# Designing a nanobody against a DUF695 protein

A lysine marks this site on a DUF695 domain-containing protein from Nitrososphaerota. It projects from a helix, beside a hydrophobic patch of valine, proline and isoleucine. Everything said here about structures and binding comes from computation, not measurement.

Target: MPIISEVINDRKLWVIISSRKDGGSDELEVIRPIIEKLNEQWFEKGDFVWTGRFDDKKTSMAIFESTEDKAKNYFEEYSKICADSLDTKLYQWDALPLFTILERIQGKI

Starting nanobody: QVQLVETGGGLVQPGGSLRLSCTASGFTDPIVFYTWYRQAPGKQRELVAVIDTSGDVTNYTDSVRGRFTISRDNTKNMVYLQMNSLKPEDTAVYYCNVNSYKSWGQGTQVTVSS

Numbering is sequential along each chain, with no antibody scheme. The lysine is target K37, initially salt-bridged to binder D52. Binder L47, V50 and V57 cover the patch formed by target V30, P33 and I34, while binder V32 and F33 reach target I81.

All substitutions are in the binder. Each design modifies the working design, the best so far, and is compared with it. Substitutions carry forward only where stated.

## Design 1: F33Y, D52E, S54A, D56Y

What do these CDR1 and CDR2 substitutions do?

Prediction: The nanobody is far less likely to bind, by the model. No reliable pose emerges. F33 lies against target I34 and I81, where an added hydroxyl may fit poorly, and the other substitutions alter the surroundings of target K37.

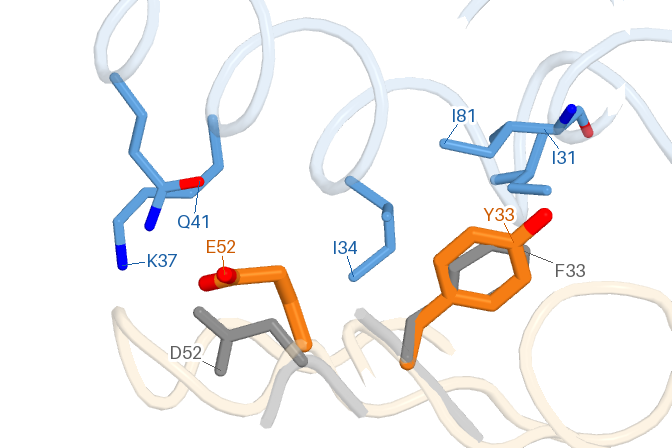
F33Y and D52E, overlaid on the earlier pose near target I34, K37 and I81, with old side chains gray, new ones orange and target residues blue. Only one of the repeated predictions is pictured each time, with dashes for its possible hydrogen bonds; the description keeps to bonds found in a majority of the models.

## Design 2: V50I, D56E, V57S, S100R

How does this set fare?

Prediction: Predicted affinity decreases sharply. The complex cannot be placed with confidence. Serine removes hydrophobic surface that V57 offers target P33 and I34, and arginine brings positive charge toward target K80. Either could contribute.

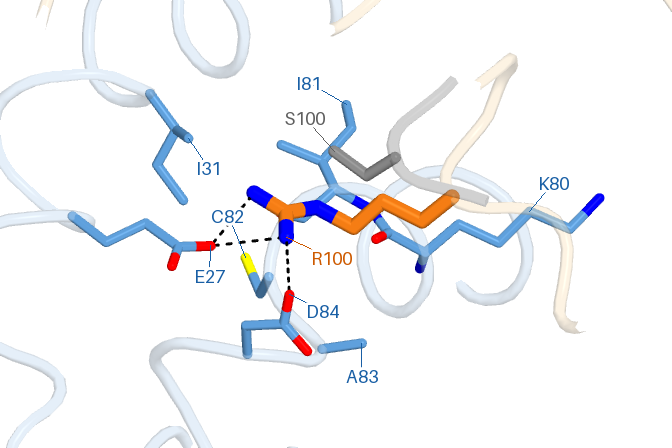
S100R near target K80, I81 and D84.

## Design 3: F33W, V50L, D56T, N59D

What follows from these substitutions?

Prediction: The design is predicted to bind much worse. Its pose is uncertain. N59 hydrogen-bonds to the backbone of target E29 and V30, and aspartate lacks its donor group. The larger residues at 33 and 50 may also crowd target I34.

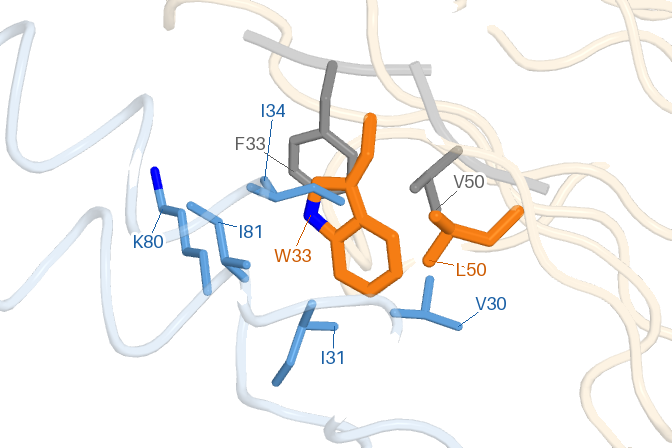
F33W and V50L beside target V30, I34 and I81.

## Design 4: V32I, S100N

What does this CDR1 and CDR3 pair do?

Prediction: Predicted affinity increases. The longer I32 keeps target I81 and also reaches E77. S100 only grazes target K80 and I81, whereas N100 hydrogen-bonds to their backbone. Either gain could matter, and both substitutions enter the working design.

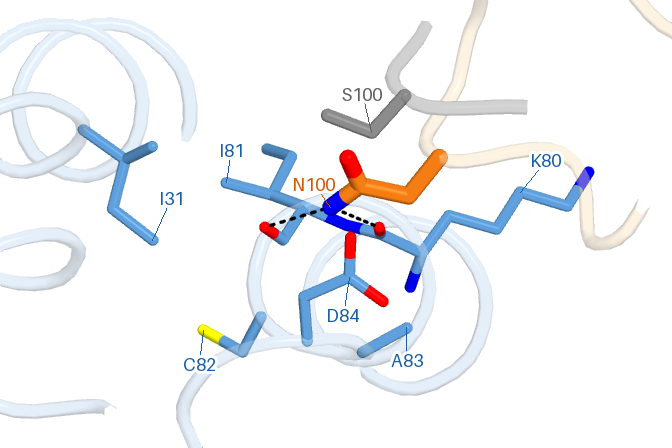
S100N beside target K80, I81 and A83.

## Design 5: D29T, D56K, N59R, N99Q

How does the model respond here?

Prediction: Binding becomes far less likely, by the model. No dependable pose remains. Threonine cannot replace the salt bridge from D29 to target K80, lysine puts like charge near target K37, and arginine may be too long for the backbone contacts of N59.

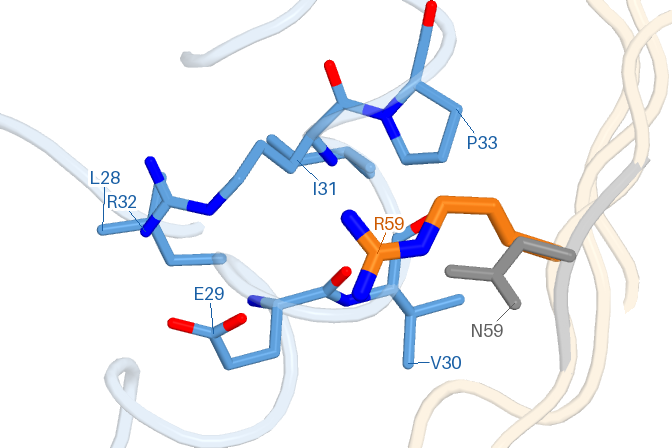
N59R, overlaid on the earlier pose near target E29, V30 and P33.

## Design 6: I51N, N99G

What happens with this pair?

Prediction: Predicted affinity falls steeply. The pose becomes uncertain, although I51 only brushes target I34, and N99 target K80. These contacts do not explain the result; the binder's own loops may be disturbed.

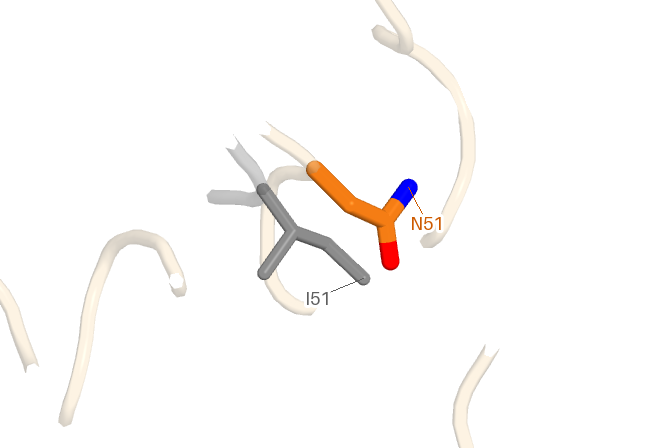
I51N, with no target residue close enough to draw.

## Design 7: F33W, D52S, D56S, N59H

How does this combination compare?

Prediction: It is predicted to bind far worse. The model settles on no pose. The serines remove negative charge near target K37, including the D52 salt bridge, while larger rings may disrupt the contacts of F33 and N59.

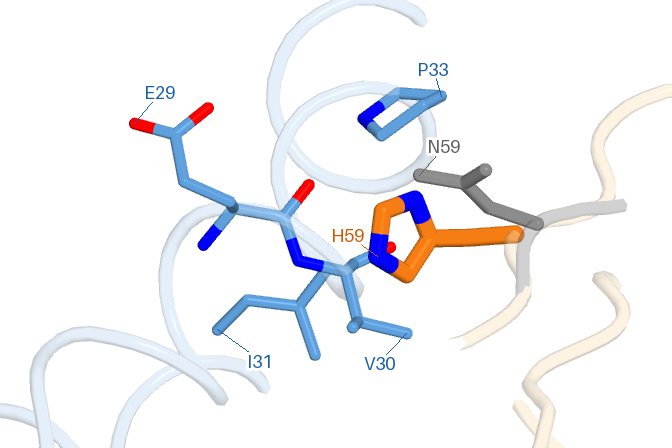
N59H, overlaid on the earlier pose near target E29, V30 and P33.

## Design 8: I32T, V50F, D52N, N99I

What is the effect of this group?

Prediction: The nanobody is much less likely to bind, by the model. Its placement is unresolved. Threonine offers target I81 less hydrophobic surface, phenylalanine may crowd target V30 and I34, and asparagine cannot form a salt bridge with target K37.

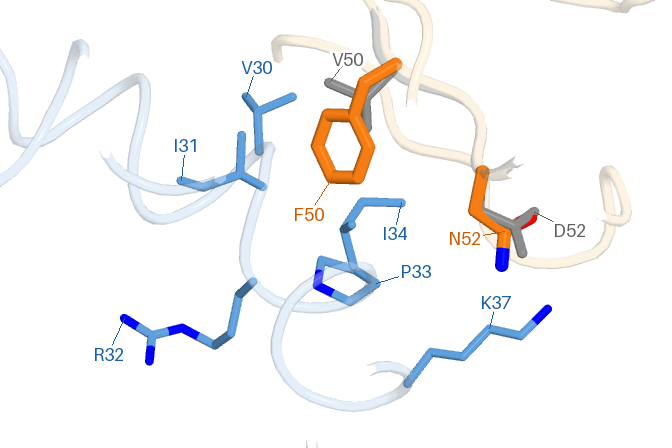
V50F and D52N, overlaid on the earlier pose near target V30, I34 and K37.

## Design 9: D29L, V50F, S54G, D56F

Where do these substitutions lead?

Prediction: A large decrease in predicted affinity follows. No trustworthy pose appears. The side chains that salt-bridge to target K80 (D29) and hydrogen-bond to target K37 (S54) are gone, and position 50 again carries a bulky ring.

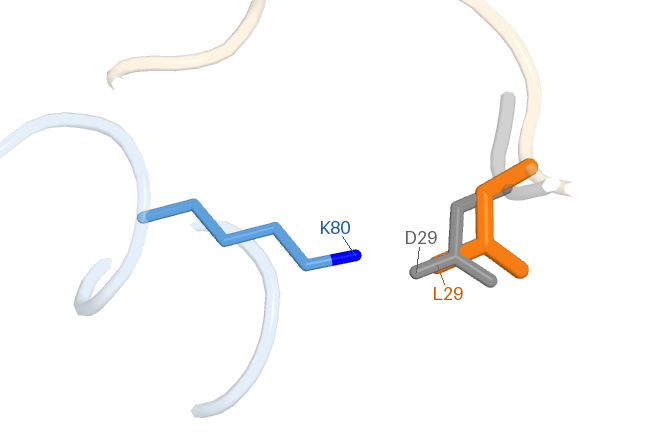
D29L, overlaid on the earlier pose near target K80.

## Design 10: T53G, D56E, N99D, Y101S

What do these CDR2 and CDR3 substitutions do?

Prediction: The design is predicted to bind better. D56 only skims target K37, but the longer E56 forms a salt bridge with it. Position 99 stays marginal to target K80, which I32 now contacts, and positions 53 and 101 make no lasting contact before or after.

The new bridge is a plausible cause, though D56E is not isolated and also appears in design 2, with a very different outcome. All these substitutions join the working design.

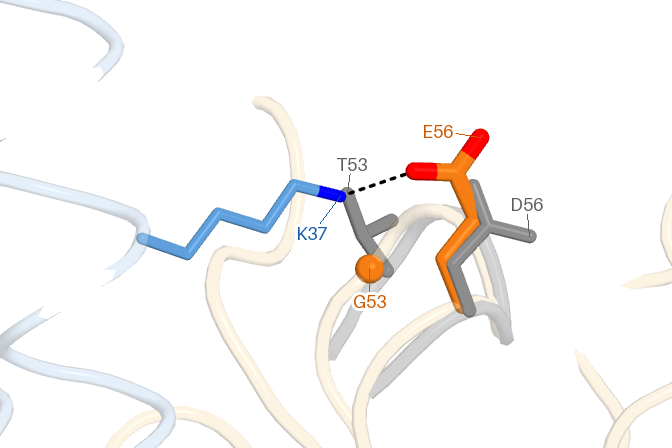
D56E and T53G near target K37.

## Design 11: D29Q, N59K

How does this pair fare?

Prediction: Predicted affinity decreases greatly. Q29 loses the salt bridge to target K80. K59 still meets target V30, but gives up target P33 and the backbone hydrogen bonds to E29 and V30. The two losses cannot be separated.

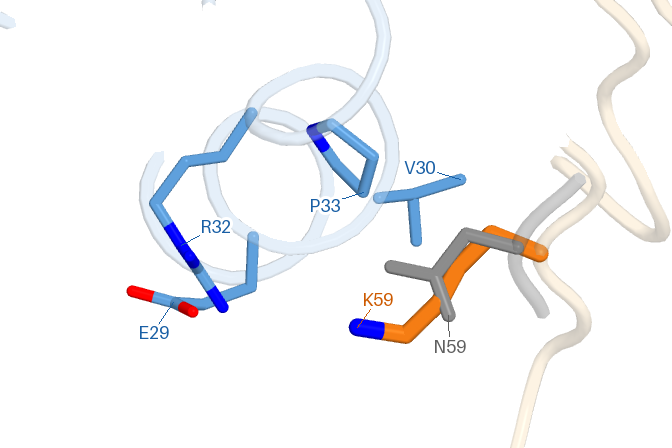
N59K beside target E29, V30 and P33.

## Design 12: D29E, F33H, S54E, N100S

What comes of this set?

Prediction: The nanobody is more likely to bind, by the model. At target K37, E54 replaces a hydrogen bond with a salt bridge. Binder Y37 gains contact with target D84, and D99 settles against target K80 as I32 leaves it.

There are losses too. Binder E29 gives up the salt bridge to target K80, and H33 keeps target I81 but loses I34. S100 retains the backbone hydrogen bond to target K80 and contact with A83, but not the bond to I81. The gains apparently outweigh these, and the whole set enters the working design.

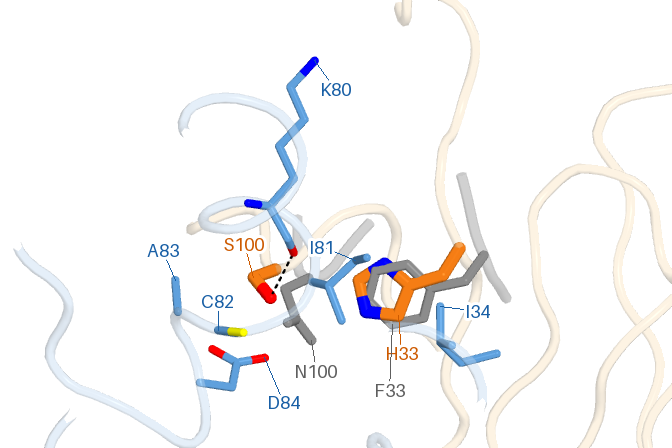
N100S and F33H near target I34, K80, I81 and A83.

## Design 13: I32L, H33L, V50G, I51L

How do these leucines and a glycine compare?

Prediction: They yield a design predicted to bind much worse. The pose is indeterminate. Glycine removes the side chain covering target V30 and I34, while leucines at 32 and 33 reshape the surface facing target I81.

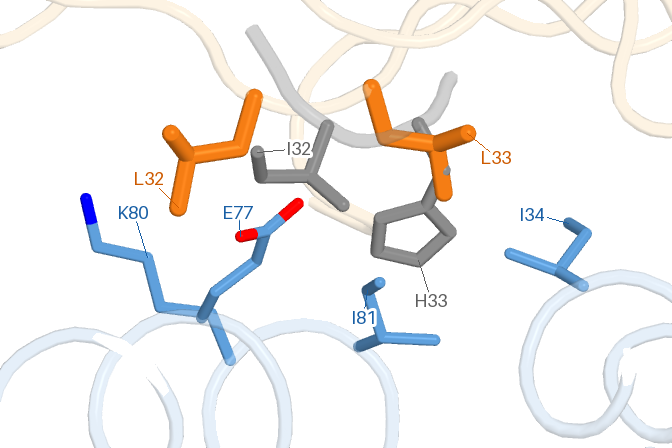
I32L and H33L near target E77 and I81.

## Design 14: H33M, D52M

What do two methionines do?

Prediction: Predicted affinity is about unchanged. M33 extends the contact with target I81 to I31 and I34. M52 stays against target I34 and K37 and adds L38, but has no salt bridge. Also lost are the E54 salt bridge, the contact of Y37 with target D84, and the bond from N59 to the target E29 backbone. Hydrophobic gains may offset polar losses, and the working design stands.

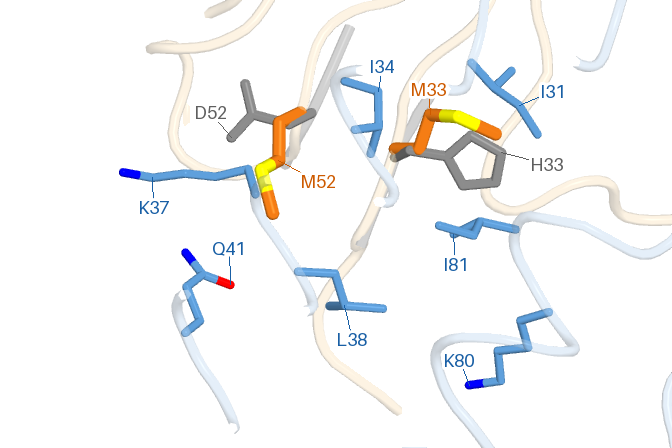
D52M and H33M among target I31, I34, K37, L38 and I81.

## Design 15: H33L, I51L, E56K, D99L

How does the model judge this group?

Prediction: It is far less likely to bind, by the model. No convincing pose forms. E56K turns a salt-bridge partner of target K37 into a like charge, and D99L removes an acid beside target K80, so poorer charge matching may contribute.

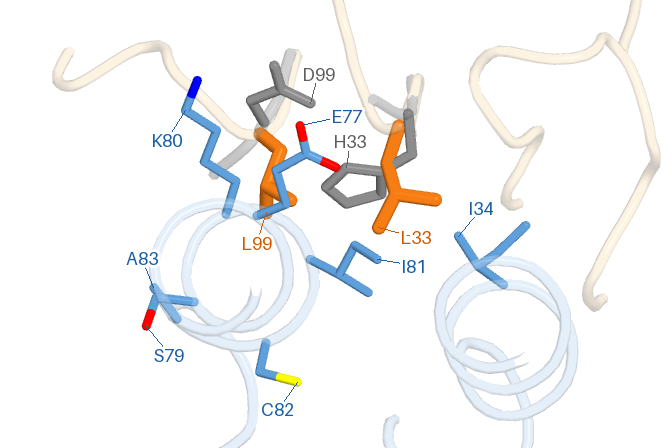
H33L and D99L, overlaid on the earlier pose near target K80 and I81.

## Design 16: H33W, D52Y, E56D, S100L

What results from this combination?

Prediction: Predicted affinity drops markedly. The binding arrangement is unclear. Tyrosine removes the D52 salt bridge, the shorter D56 may fall short of target K37, and tryptophan and leucine add bulk near target K80 and I81.

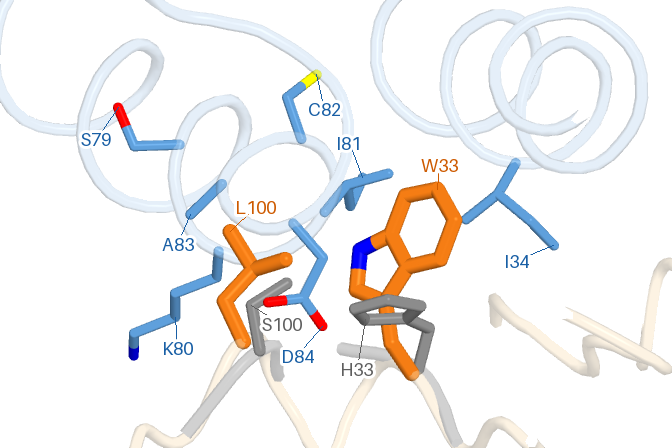
S100L and H33W, overlaid on the earlier pose near target K80, I81 and A83.

## Design 17: V50I, D52G, E54Q, D99Y

What effect do these substitutions have?

Prediction: The design is predicted to bind far worse. Its pose is unreliable. Acids facing target K37 (D52, E54) and K80 (D99) all become neutral, and isoleucine may fit target V30 and I34 less well than valine.

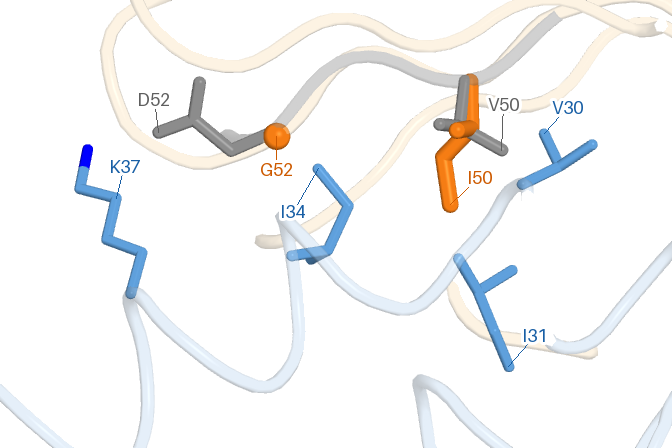
V50I and D52G, overlaid on the earlier pose near target V30, I34 and K37.

## Design 18: E29P, I51L, D52N, E54Y

How does this group fare?

Prediction: Binding is much less likely, by the model. No pose is well supported. Neither D52 nor E54 remains to pair with target K37. Binder E29 has only slight contact with target K80, but proline could distort CDR1.

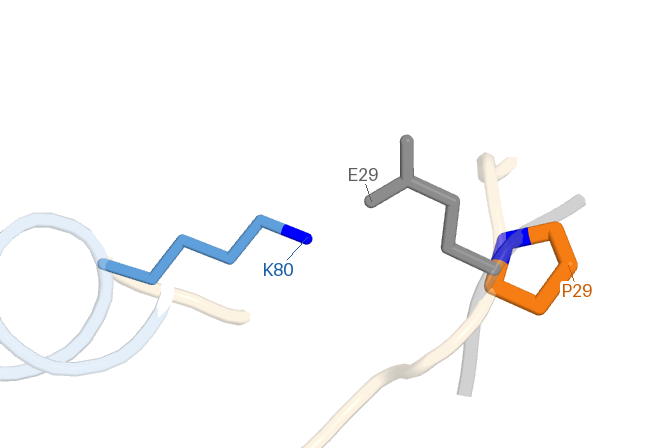
E29P, overlaid on the earlier pose near target K80.

## What the target wants

Design 12 is the best overall, with a confidently modelled interface, and is predicted to bind far better than the start. It carries D29E, V32I, F33H, T53G, S54E, D56E, N99D and Y101S, with position 100 back to serine.

Final nanobody: QVQLVETGGGLVQPGGSLRLSCTASGFTEPIIHYTWYRQAPGKQRELVAVIDGEGEVTNYTDSVRGRFTISRDNTKNMVYLQMNSLKPEDTAVYYCNVDSSKSWGQGTQVTVSS

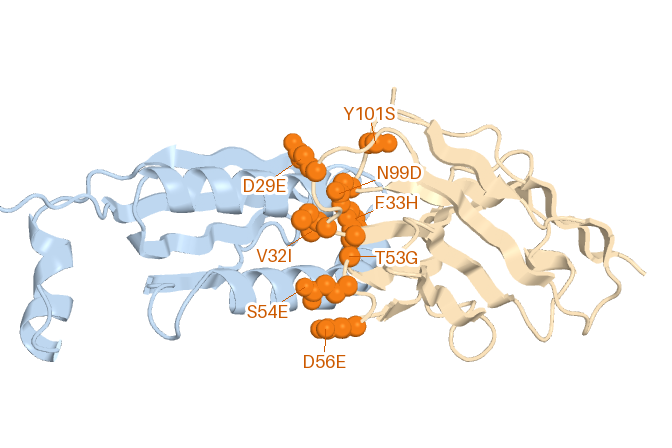
The final complex, with the target pale blue, the binder pale orange and side chains that differ from the start as orange spheres.

No substitution is tested alone, so these preferences are inferences. The predictions favor acids around target K37: binder D52, E54 and E56. Methionine at 52 is tolerated alongside M33, so hydrophobic contact may stand in for some of that charge.

They favor compact hydrophobic residues, binder L47, V50 and V57, over target V30, P33 and I34, with N59 bonding to the neighboring target backbone. Around target K80 and I81, they favor I32, histidine or methionine at 33, D99, and a small polar residue at 100. Framework Y37 adds a hydrogen bond to target D84.

The predictions argue against lysine at 56, tryptophan at 33, bulky residues at 100, and replacing V50, I51 or N59. Every design with such a substitution is predicted to bind far worse.